# Reading a nanobody interface, one replacement at a time

## The two chains and the site

The target was an SgcJ/EcaC family oxidoreductase from *Pseudonocardia* sp.; the binder was a nanobody (VHH).

Target sequence: MTHPRAAKDADVDEIRRIVADIETGFNTKDGELTVRHFAEDGWSIGVTGVRVAGREALLDAHRTALAGPLRDQYARYRVGEIAFLRPDVAIAQKYAFATDPQGRPIELDHTMIALYVLVKDGGRWQVAARQNTMAPR

Starting binder sequence: QVQLVEYGGGSVQAGGYLRLSCVASGSFFSNSGVGWYRQAPGKERELVASISIVGRTSYADSVKGRFTISRDNAKNTVYLQMNSLKPEDTAVYYCAAADPNDPDNVYWGQGTQVTVSS

In silico complex, binder last:
Amino acid sequence: MTHPRAAKDADVDEIRRIVADIETGFNTKDGELTVRHFAEDGWSIGVTGVRVAGREALLDAHRTALAGPLRDQYARYRVGEIAFLRPDVAIAQKYAFATDPQGRPIELDHTMIALYVLVKDGGRWQVAARQNTMAPR
Amino acid sequence: QVQLVEYGGGSVQAGGYLRLSCVASGSFFSNSGVGWYRQAPGKERELVASISIVGRTSYADSVKGRFTISRDNAKNTVYLQMNSLKPEDTAVYYCAAADPNDPDNVYWGQGTQVTVSS
């Protein structure tokens, strides 16, 4: 099966919108938006190696963090490479940069990177898994 | 593993003061937002104060003007200075931190008791 260029462009646009929604959710403290595009059984592994499994558990964790320790913390995301392993399976890189509320970068001694595994189901892309990494500069 | 330990709890008379400390291992803490929470018996845990990595702070209305959150990243420590204490401030106080970019995990300390007598 081929992955036509026009269909690939639409898939790339949807994956970029998924990451943009997560950024918006983080910056507006909207936990529902930050997990909206996760598959029901999707999971995420944080920078310390702790796995949170299931969209419901992620929602609870995100709401707690965004209402408390992260309520005054902001970020900008940049989507790196998107690769299609199959027409309906993608991996994508995300770089995250701390910012002030106006989106200006804050200098840190670490870079935050995420790998997303996405699957297209029922005509919609969802995040099946995410791995976060904190890399030194 | 990230570990948070609270210090400085105890008993004081109303109008007194206490300073709580939250100490974390490693460098994770200097890149995280941090919150102080409290939970009185029979009540929901509530956010009291928070501080961002660049020192932006927020406070619950019930403690504004009396409590001050601050951080010393060189010591990997966050403080809560509690002045003009009232009996209704009696609670177990917890510090919490979250991953710097994605809020997948919230790390909690064990808690420290604060008791304010009339």

Both chains are numbered sequentially as shown. The structures, contacts and every rise, fall or tie in binding described here are computed estimates, not measurements.

The target site combined several surfaces. A greasy area included F26, L66, P69, L70, M112 and M134. Beside it lay a polar group, S44, H62, R130 and N132, and at one edge the charged pair R71 and D72. In the starting model, the binder's CDR2 covered R71, D72, Q73 and I106, while its CDR3 ran across the greasy area and placed D104 in a salt bridge with target R130. Framework residues Y37 and L47 touched the 68–71 loop.

## CDR3 residue 99 and the CDR2 loop

The first mutant carried D99R, in CDR3. Against the template, it was predicted to win on affinity, and it became the new template. D99 had rested on target V47; R99 kept that contact and added M134. An acid was probably a poor match for these two hydrophobic side chains.

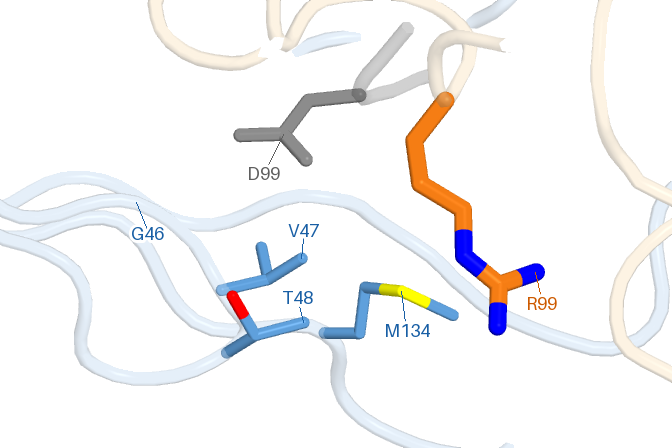
D99R in close-up, with the old side chain in gray, the new one in orange and target residues G46, V47, T48 and M134 in blue. Each close-up shows one of several predicted models, with close polar atoms joined by dashes; a bond that most other predictions lack is treated as absent in the text.

Next came I53V/G55D, both in CDR2. Introduced into the binder, the pair gave a predicted affinity that was improved, and it was carried forward. V53 still touched target L108 but lost contact with Q73, including a backbone hydrogen bond. D55, like G55, had no steady target contact. Nearby, R56 gained contact with D72, and P100 with H110 and M134. The contacts did not show which replacement mattered.

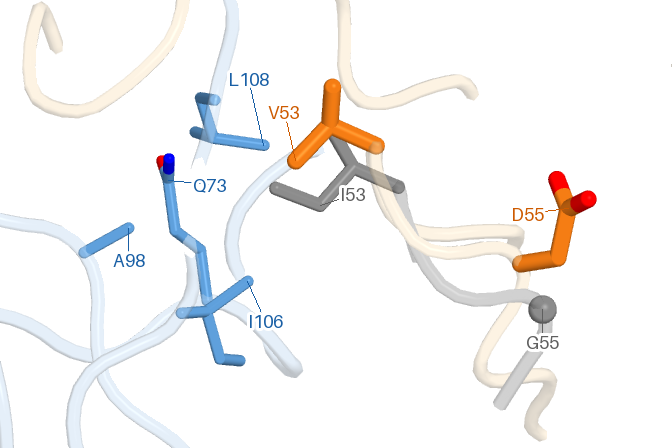
I53V/G55D in close-up, with target residues Q73, A98, I106 and L108.

The following mutant joined T57N in CDR2 to R99S in CDR3. With T57N/R99S in place, predicted binding stayed level, so the template was kept. Residue 57 brushed target D72 before and after. S99 gave up the firm contacts of R99 with V47 and M134, keeping only light ones. The arginine's extra reach may therefore have counted for little, though the pairing left some doubt.

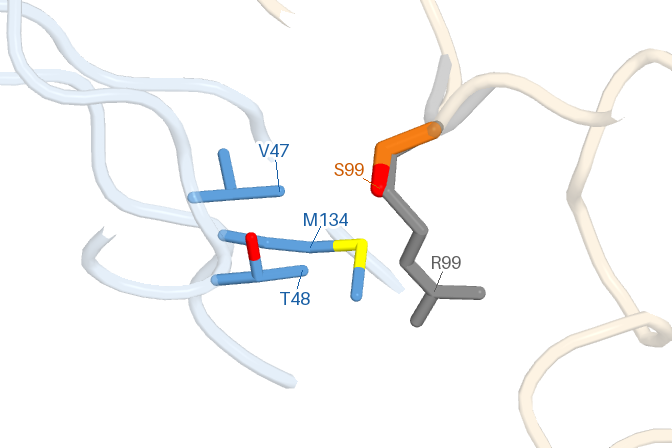
R99S in close-up, with target residues V47, T48 and M134.

## The CDR2 edge and CDR3 residue 101

S52T in CDR2 was then combined with N101L in CDR3. Against the template, the S52T/N101L mutant was predicted to lose on affinity, and it was set aside. T52 still touched D72. N101 had hydrogen-bonded to target Y77 and touched F26, A96 and M112; L101 lost the Y77 bond but lay against Q73, A75, A96, F97, A98 and M112. Its backbone bond to Q73 survived. Elsewhere, N31 lost its hydrogen bond to H110, and S58 lost its bond to D72. The pair did not reveal which replacement was at fault.

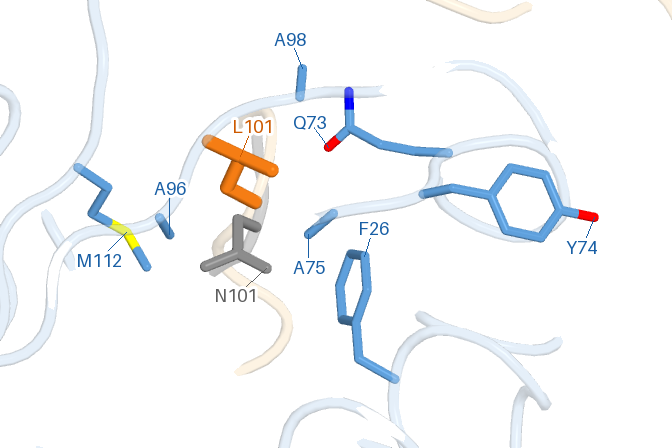
N101L, from the S52T/N101L mutant, with target residues F26, Q73, Y74, A75, A96, A98 and M112.

N101L returned beside R56I, in CDR2. Introduced together, R56I/N101L gave a predicted affinity that was conserved, and the template stood. I56 kept contact with D72 but lost P101. L101 made the same hydrophobic contacts as before, while D102 lost its hydrogen bond to N132. The leucine's greasy contacts may have offset the polar losses.

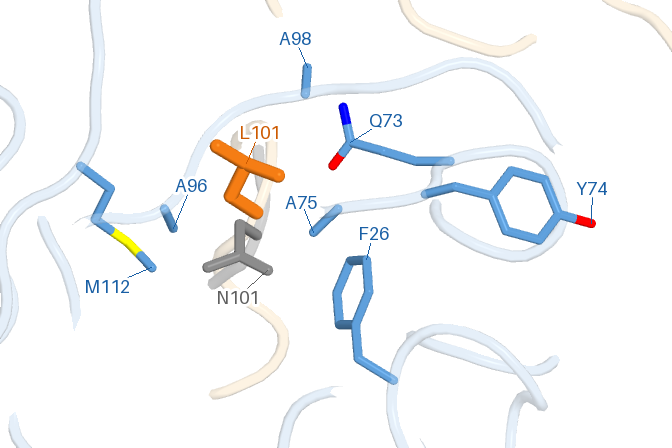
N101L, from the R56I/N101L mutant, with target residues F26, Q73, Y74, A75, A96, A98 and M112.

## The CDR3 loop around D104

Two CDR3 replacements, R99A and D104E, came next. With R99A/D104E in place, predicted binding stayed level, and the template was unchanged. A99 made only light contacts with V47, L70 and M134. E104 lost the hydrogen bond to H62 but kept those to S44 and N132, along with the salt bridge to R130. Keeping a negative charge opposite R130 probably helped to hold binding steady.

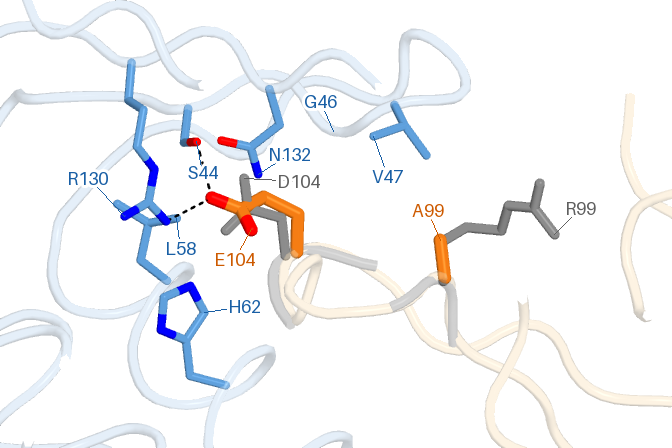
R99A/D104E in close-up, with target residues S44, G46, V47, L58, H62, R130 and N132.

A98I/N105G altered CDR3 on either side of that acid. Against the template, this mutant was predicted to lose heavily on affinity, and it was dropped. I98 touched P69 and L70, just as A98 had. G105, lacking a side chain, lost the contact with V50. L47 and S50 also came away from R71. Added bulk at 98 or the missing side chain at 105 could have been responsible; the pair could not separate them.

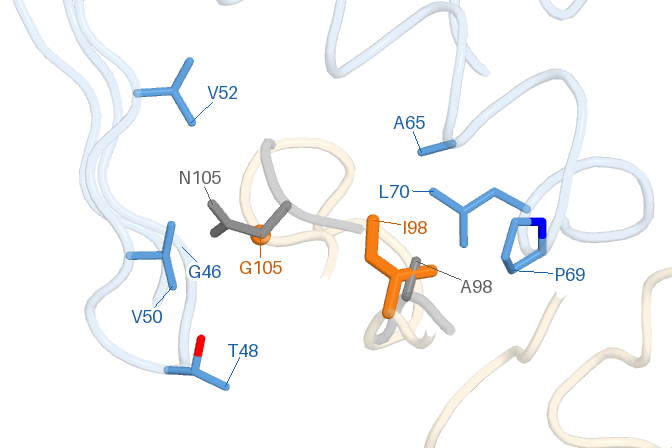
A98I/N105G in close-up, with target residues G46, T48, V50, V52, A65, P69 and L70.

The next mutant paired S58T in CDR2 with D104R in CDR3. Introduced into the binder, S58T/D104R gave a predicted affinity that was severely compromised, and the template remained. S58 had bonded to D72 and touched R71; D104 had held S44, H62, N132 and R130. The model could not place either new residue reliably, so no new contacts could be read. A likely contributor was charge: an arginine at 104 would have been repelled by R130.

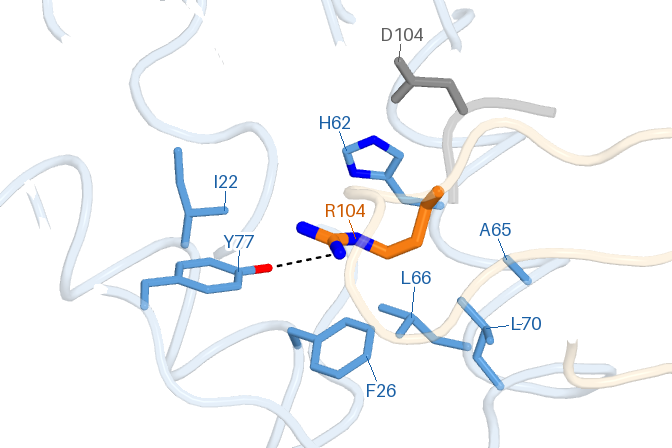
D104R in close-up, with target residues I22, F26, H62, A65, L66, L70 and Y77.

D104 changed again in G33I/D104N, with residue 33 in CDR1. With both in place, predicted binding fell, and the mutant was not kept. I33 gained contact with P69 and Q73, where G33 had only grazed P69. N104 hydrogen-bonded to S44 and R130 but lost its bonds to H62 and N132. Being neutral, it could not form the salt bridge, which may explain part of the fall; G33I may have contributed too.

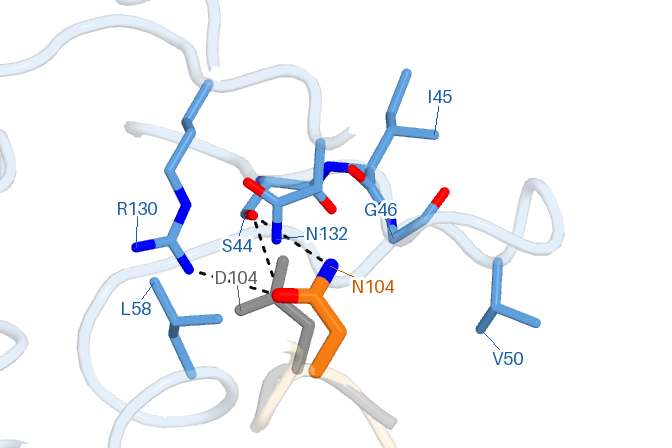
D104N in close-up, with target residues S44, I45, G46, V50, L58, R130 and N132.

## CDR2 residues 56 and 57, CDR3 residues 100 and 102

R56I was now tested alone. Against the template, it was predicted to tie on affinity, so nothing was carried forward. R56 had touched D72 and P101; I56 kept only D72. The arginine's charge and its contact with P101 seemed to add little.

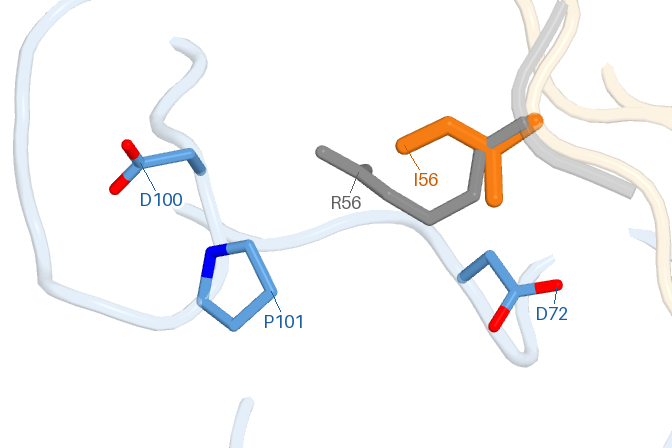
R56I in close-up, with target residues D72, D100 and P101.

P100A/D102E followed, both in CDR3. Introduced into the binder, the pair gave a predicted affinity that was conserved, and the template stayed. A100 exchanged firm contacts with H110 and M134 for light ones with L70, Q73 and M112. E102 kept the hydrogen bonds to N132 and to the backbone of V47. Retaining the acid probably preserved most of what residue 102 did.

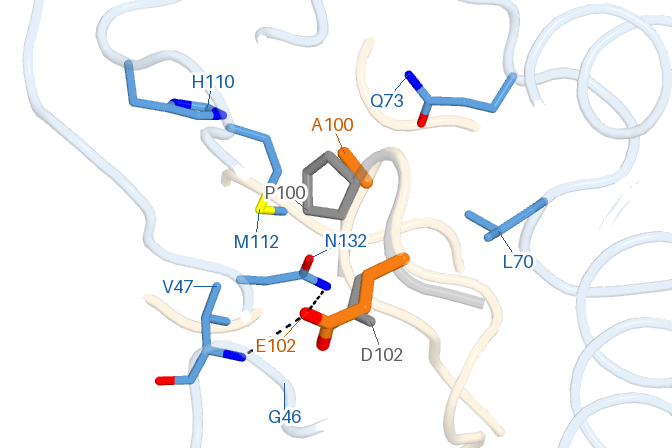
P100A/D102E in close-up, with target residues G46, V47, L70, Q73, H110, M112 and N132.

T57S was a small replacement in CDR2. With it in place, predicted binding stayed level, leaving the template as it was. T57 and S57 both grazed D72. A minor change in size at such a lightly used position would be expected to matter little.

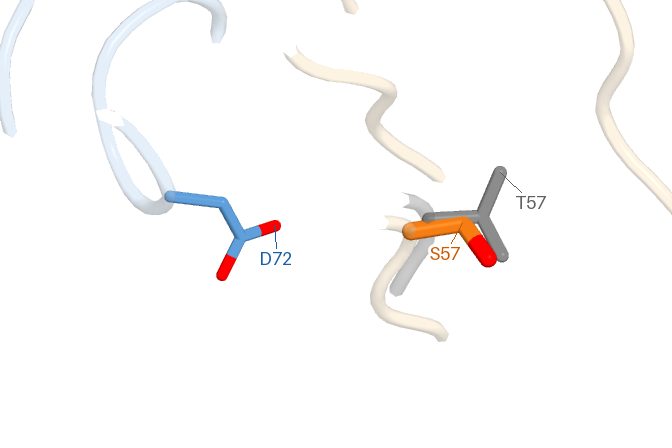
T57S in close-up, with target residue D72.

## CDR2 and CDR3 side by side

S58Y in CDR2 was joined to N101L in CDR3. Against the template, the S58Y/N101L mutant was predicted to tie on affinity, and it was not adopted. Y58 still touched R71 but lost the hydrogen bond to D72. L101 again traded the Y77 bond for a wider hydrophobic contact. That contact may have balanced the polar loss at 58.

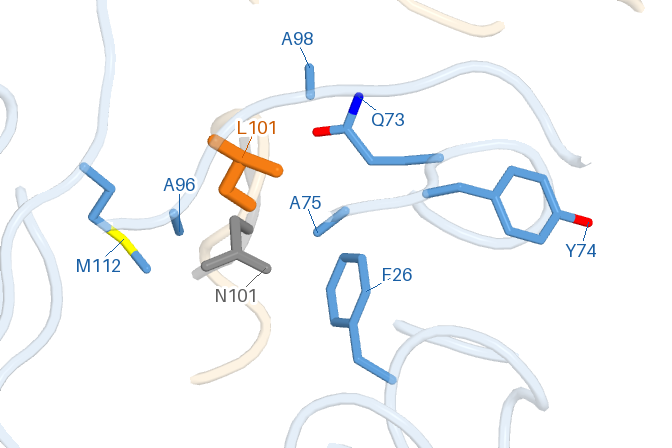
N101L, from the S58Y/N101L mutant, with target residues F26, Q73, Y74, A75, A96, A98 and M112.

V53Q in CDR2 then accompanied A98I in CDR3. Introduced together, V53Q/A98I gave a predicted affinity that was severely compromised, and the template held. Q53 swapped the contact with L108 for a hydrogen bond to Q73. I98 touched P69 and L70 as A98 had. Isoleucine's bulk may have been hard to accommodate there, but V53Q could also have contributed.

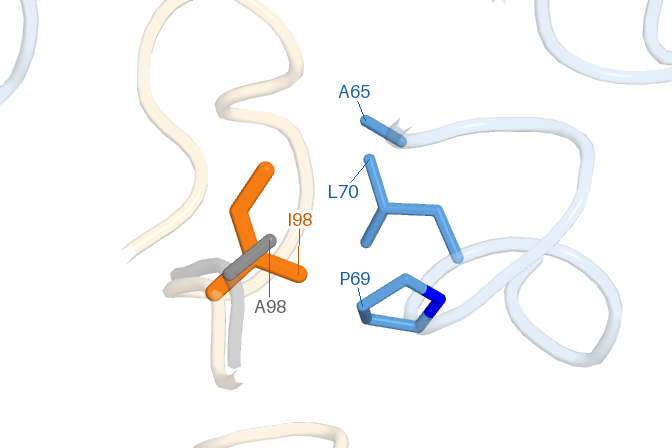
A98I in close-up, with target residues A65, P69 and L70.

I51L in CDR2 was paired with N105L in CDR3. With I51L/N105L in place, predicted binding fell, and the mutant was set aside. L51 grazed P69 as I51 had, and L105 still touched V50. S58 exchanged its hydrogen bond to D72 for one to R71, and N101 lost A96. These modest shifts did not clearly explain the result.

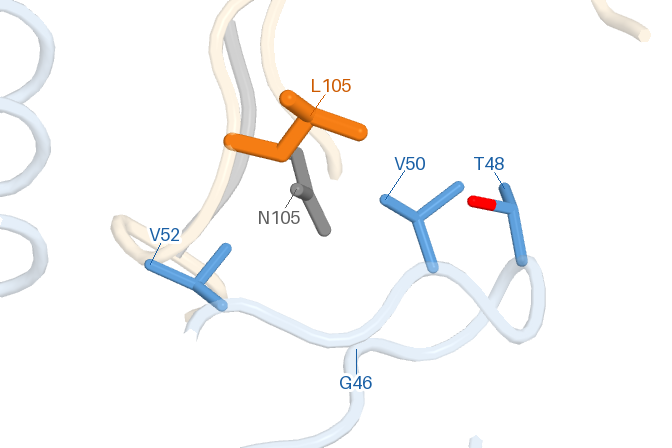
N105L in close-up, with target residues G46, T48, V50 and V52.

## CDR3 residues 100 and 101

N101R tested this CDR3 position alone. Against the template, it was predicted to tie on affinity, and the template was retained. R101 lost the Y77 hydrogen bond but gained bonds to H110 and the backbone of A96, plus contacts with A75, F97 and A98. The cost of burying a charge among hydrophobic neighbors may have cancelled these gains.

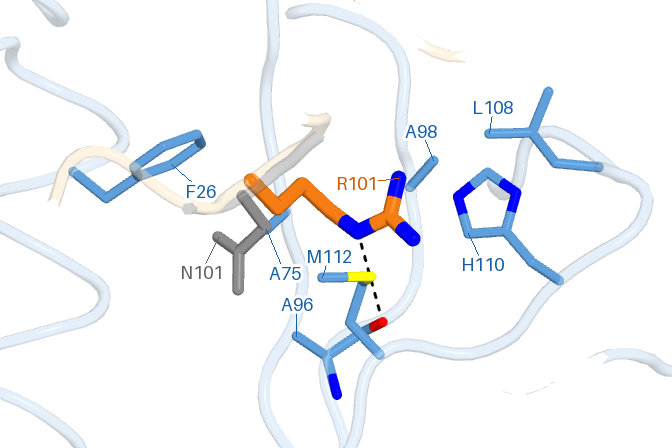
N101R in close-up, with target residues F26, A75, A96, A98, L108, H110 and M112.

P100A/N101L changed two adjacent CDR3 residues. Introduced into the binder, the pair gave a predicted affinity that was improved, and it became the new template. A100 made only light contacts, whereas P100 had touched H110 and M134. L101 kept the backbone bond to Q73 and lay against Q73, A96, F97, A98 and M112; N31 lost H110. Leucine suited this largely hydrophobic surface, but the gain could not be assigned to either replacement alone.

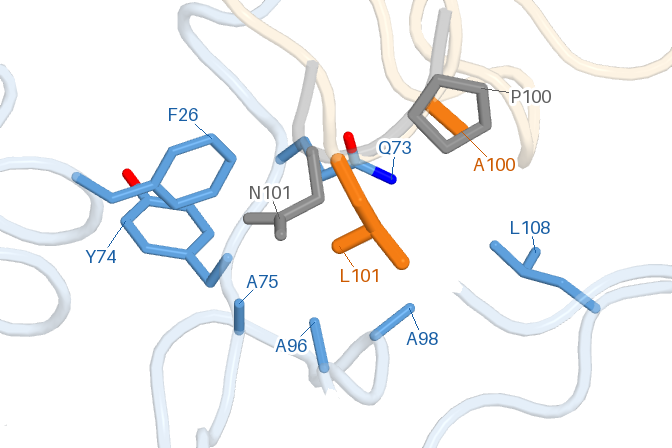
P100A/N101L in close-up, with target residues F26, Q73, Y74, A75, A96, A98 and L108.

## The final design and what the target wants

That last mutant was the best overall, carrying I53V, G55D, D99R, P100A and N101L. Its predicted gain over the start was large, and its interface was modelled with confidence.

Final binder sequence: QVQLVEYGGGSVQAGGYLRLSCVASGSFFSNSGVGWYRQAPGKERELVASISVVDRTSYADSVKGRFTISRDNAKNTVYLQMNSLKPEDTAVYYCAAARALDPDNVYWGQGTQVTVSS

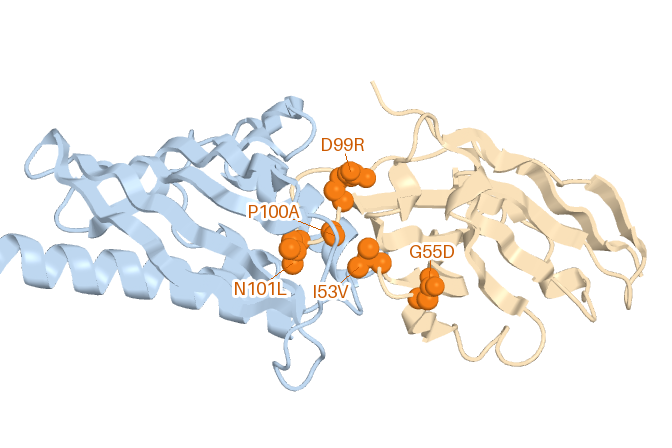
The whole final complex, with the target in pale blue, the binder in pale orange and the side chains that differ from the start as orange spheres.

CDR3 carried most of the modelled interface. At 104, the predictions favored an acid facing R130: glutamate held level, while asparagine and arginine appeared only in weaker pairs. At 102, either acid seemed to serve, bonding to N132 and the backbone of V47. Position 99 favored losing its original acid; arginine, serine and alanine then looked similar.

At 101, leucine suited the hydrophobic surface around A96 and M112, but its results depended on its partners, and arginine merely tied. Alanine was acceptable at 100. Position 98 was best kept small beside P69 and L70, since both isoleucine pairs fell badly. Asparagine was the safer choice at 105, as the glycine and leucine pairs both lost.

In CDR2, the predictions favored a small hydrophobic residue at 53, near L108, and serine at 52, by D72. Serine at 58 could reach both R71 and D72, though tyrosine was tolerated alongside N101L. Positions 56 and 57 looked permissive. The main things to avoid were a positive charge facing R130 and extra bulk at 98; added bulk at 33 was also suspect. Where replacements came in pairs, these lessons remain provisional.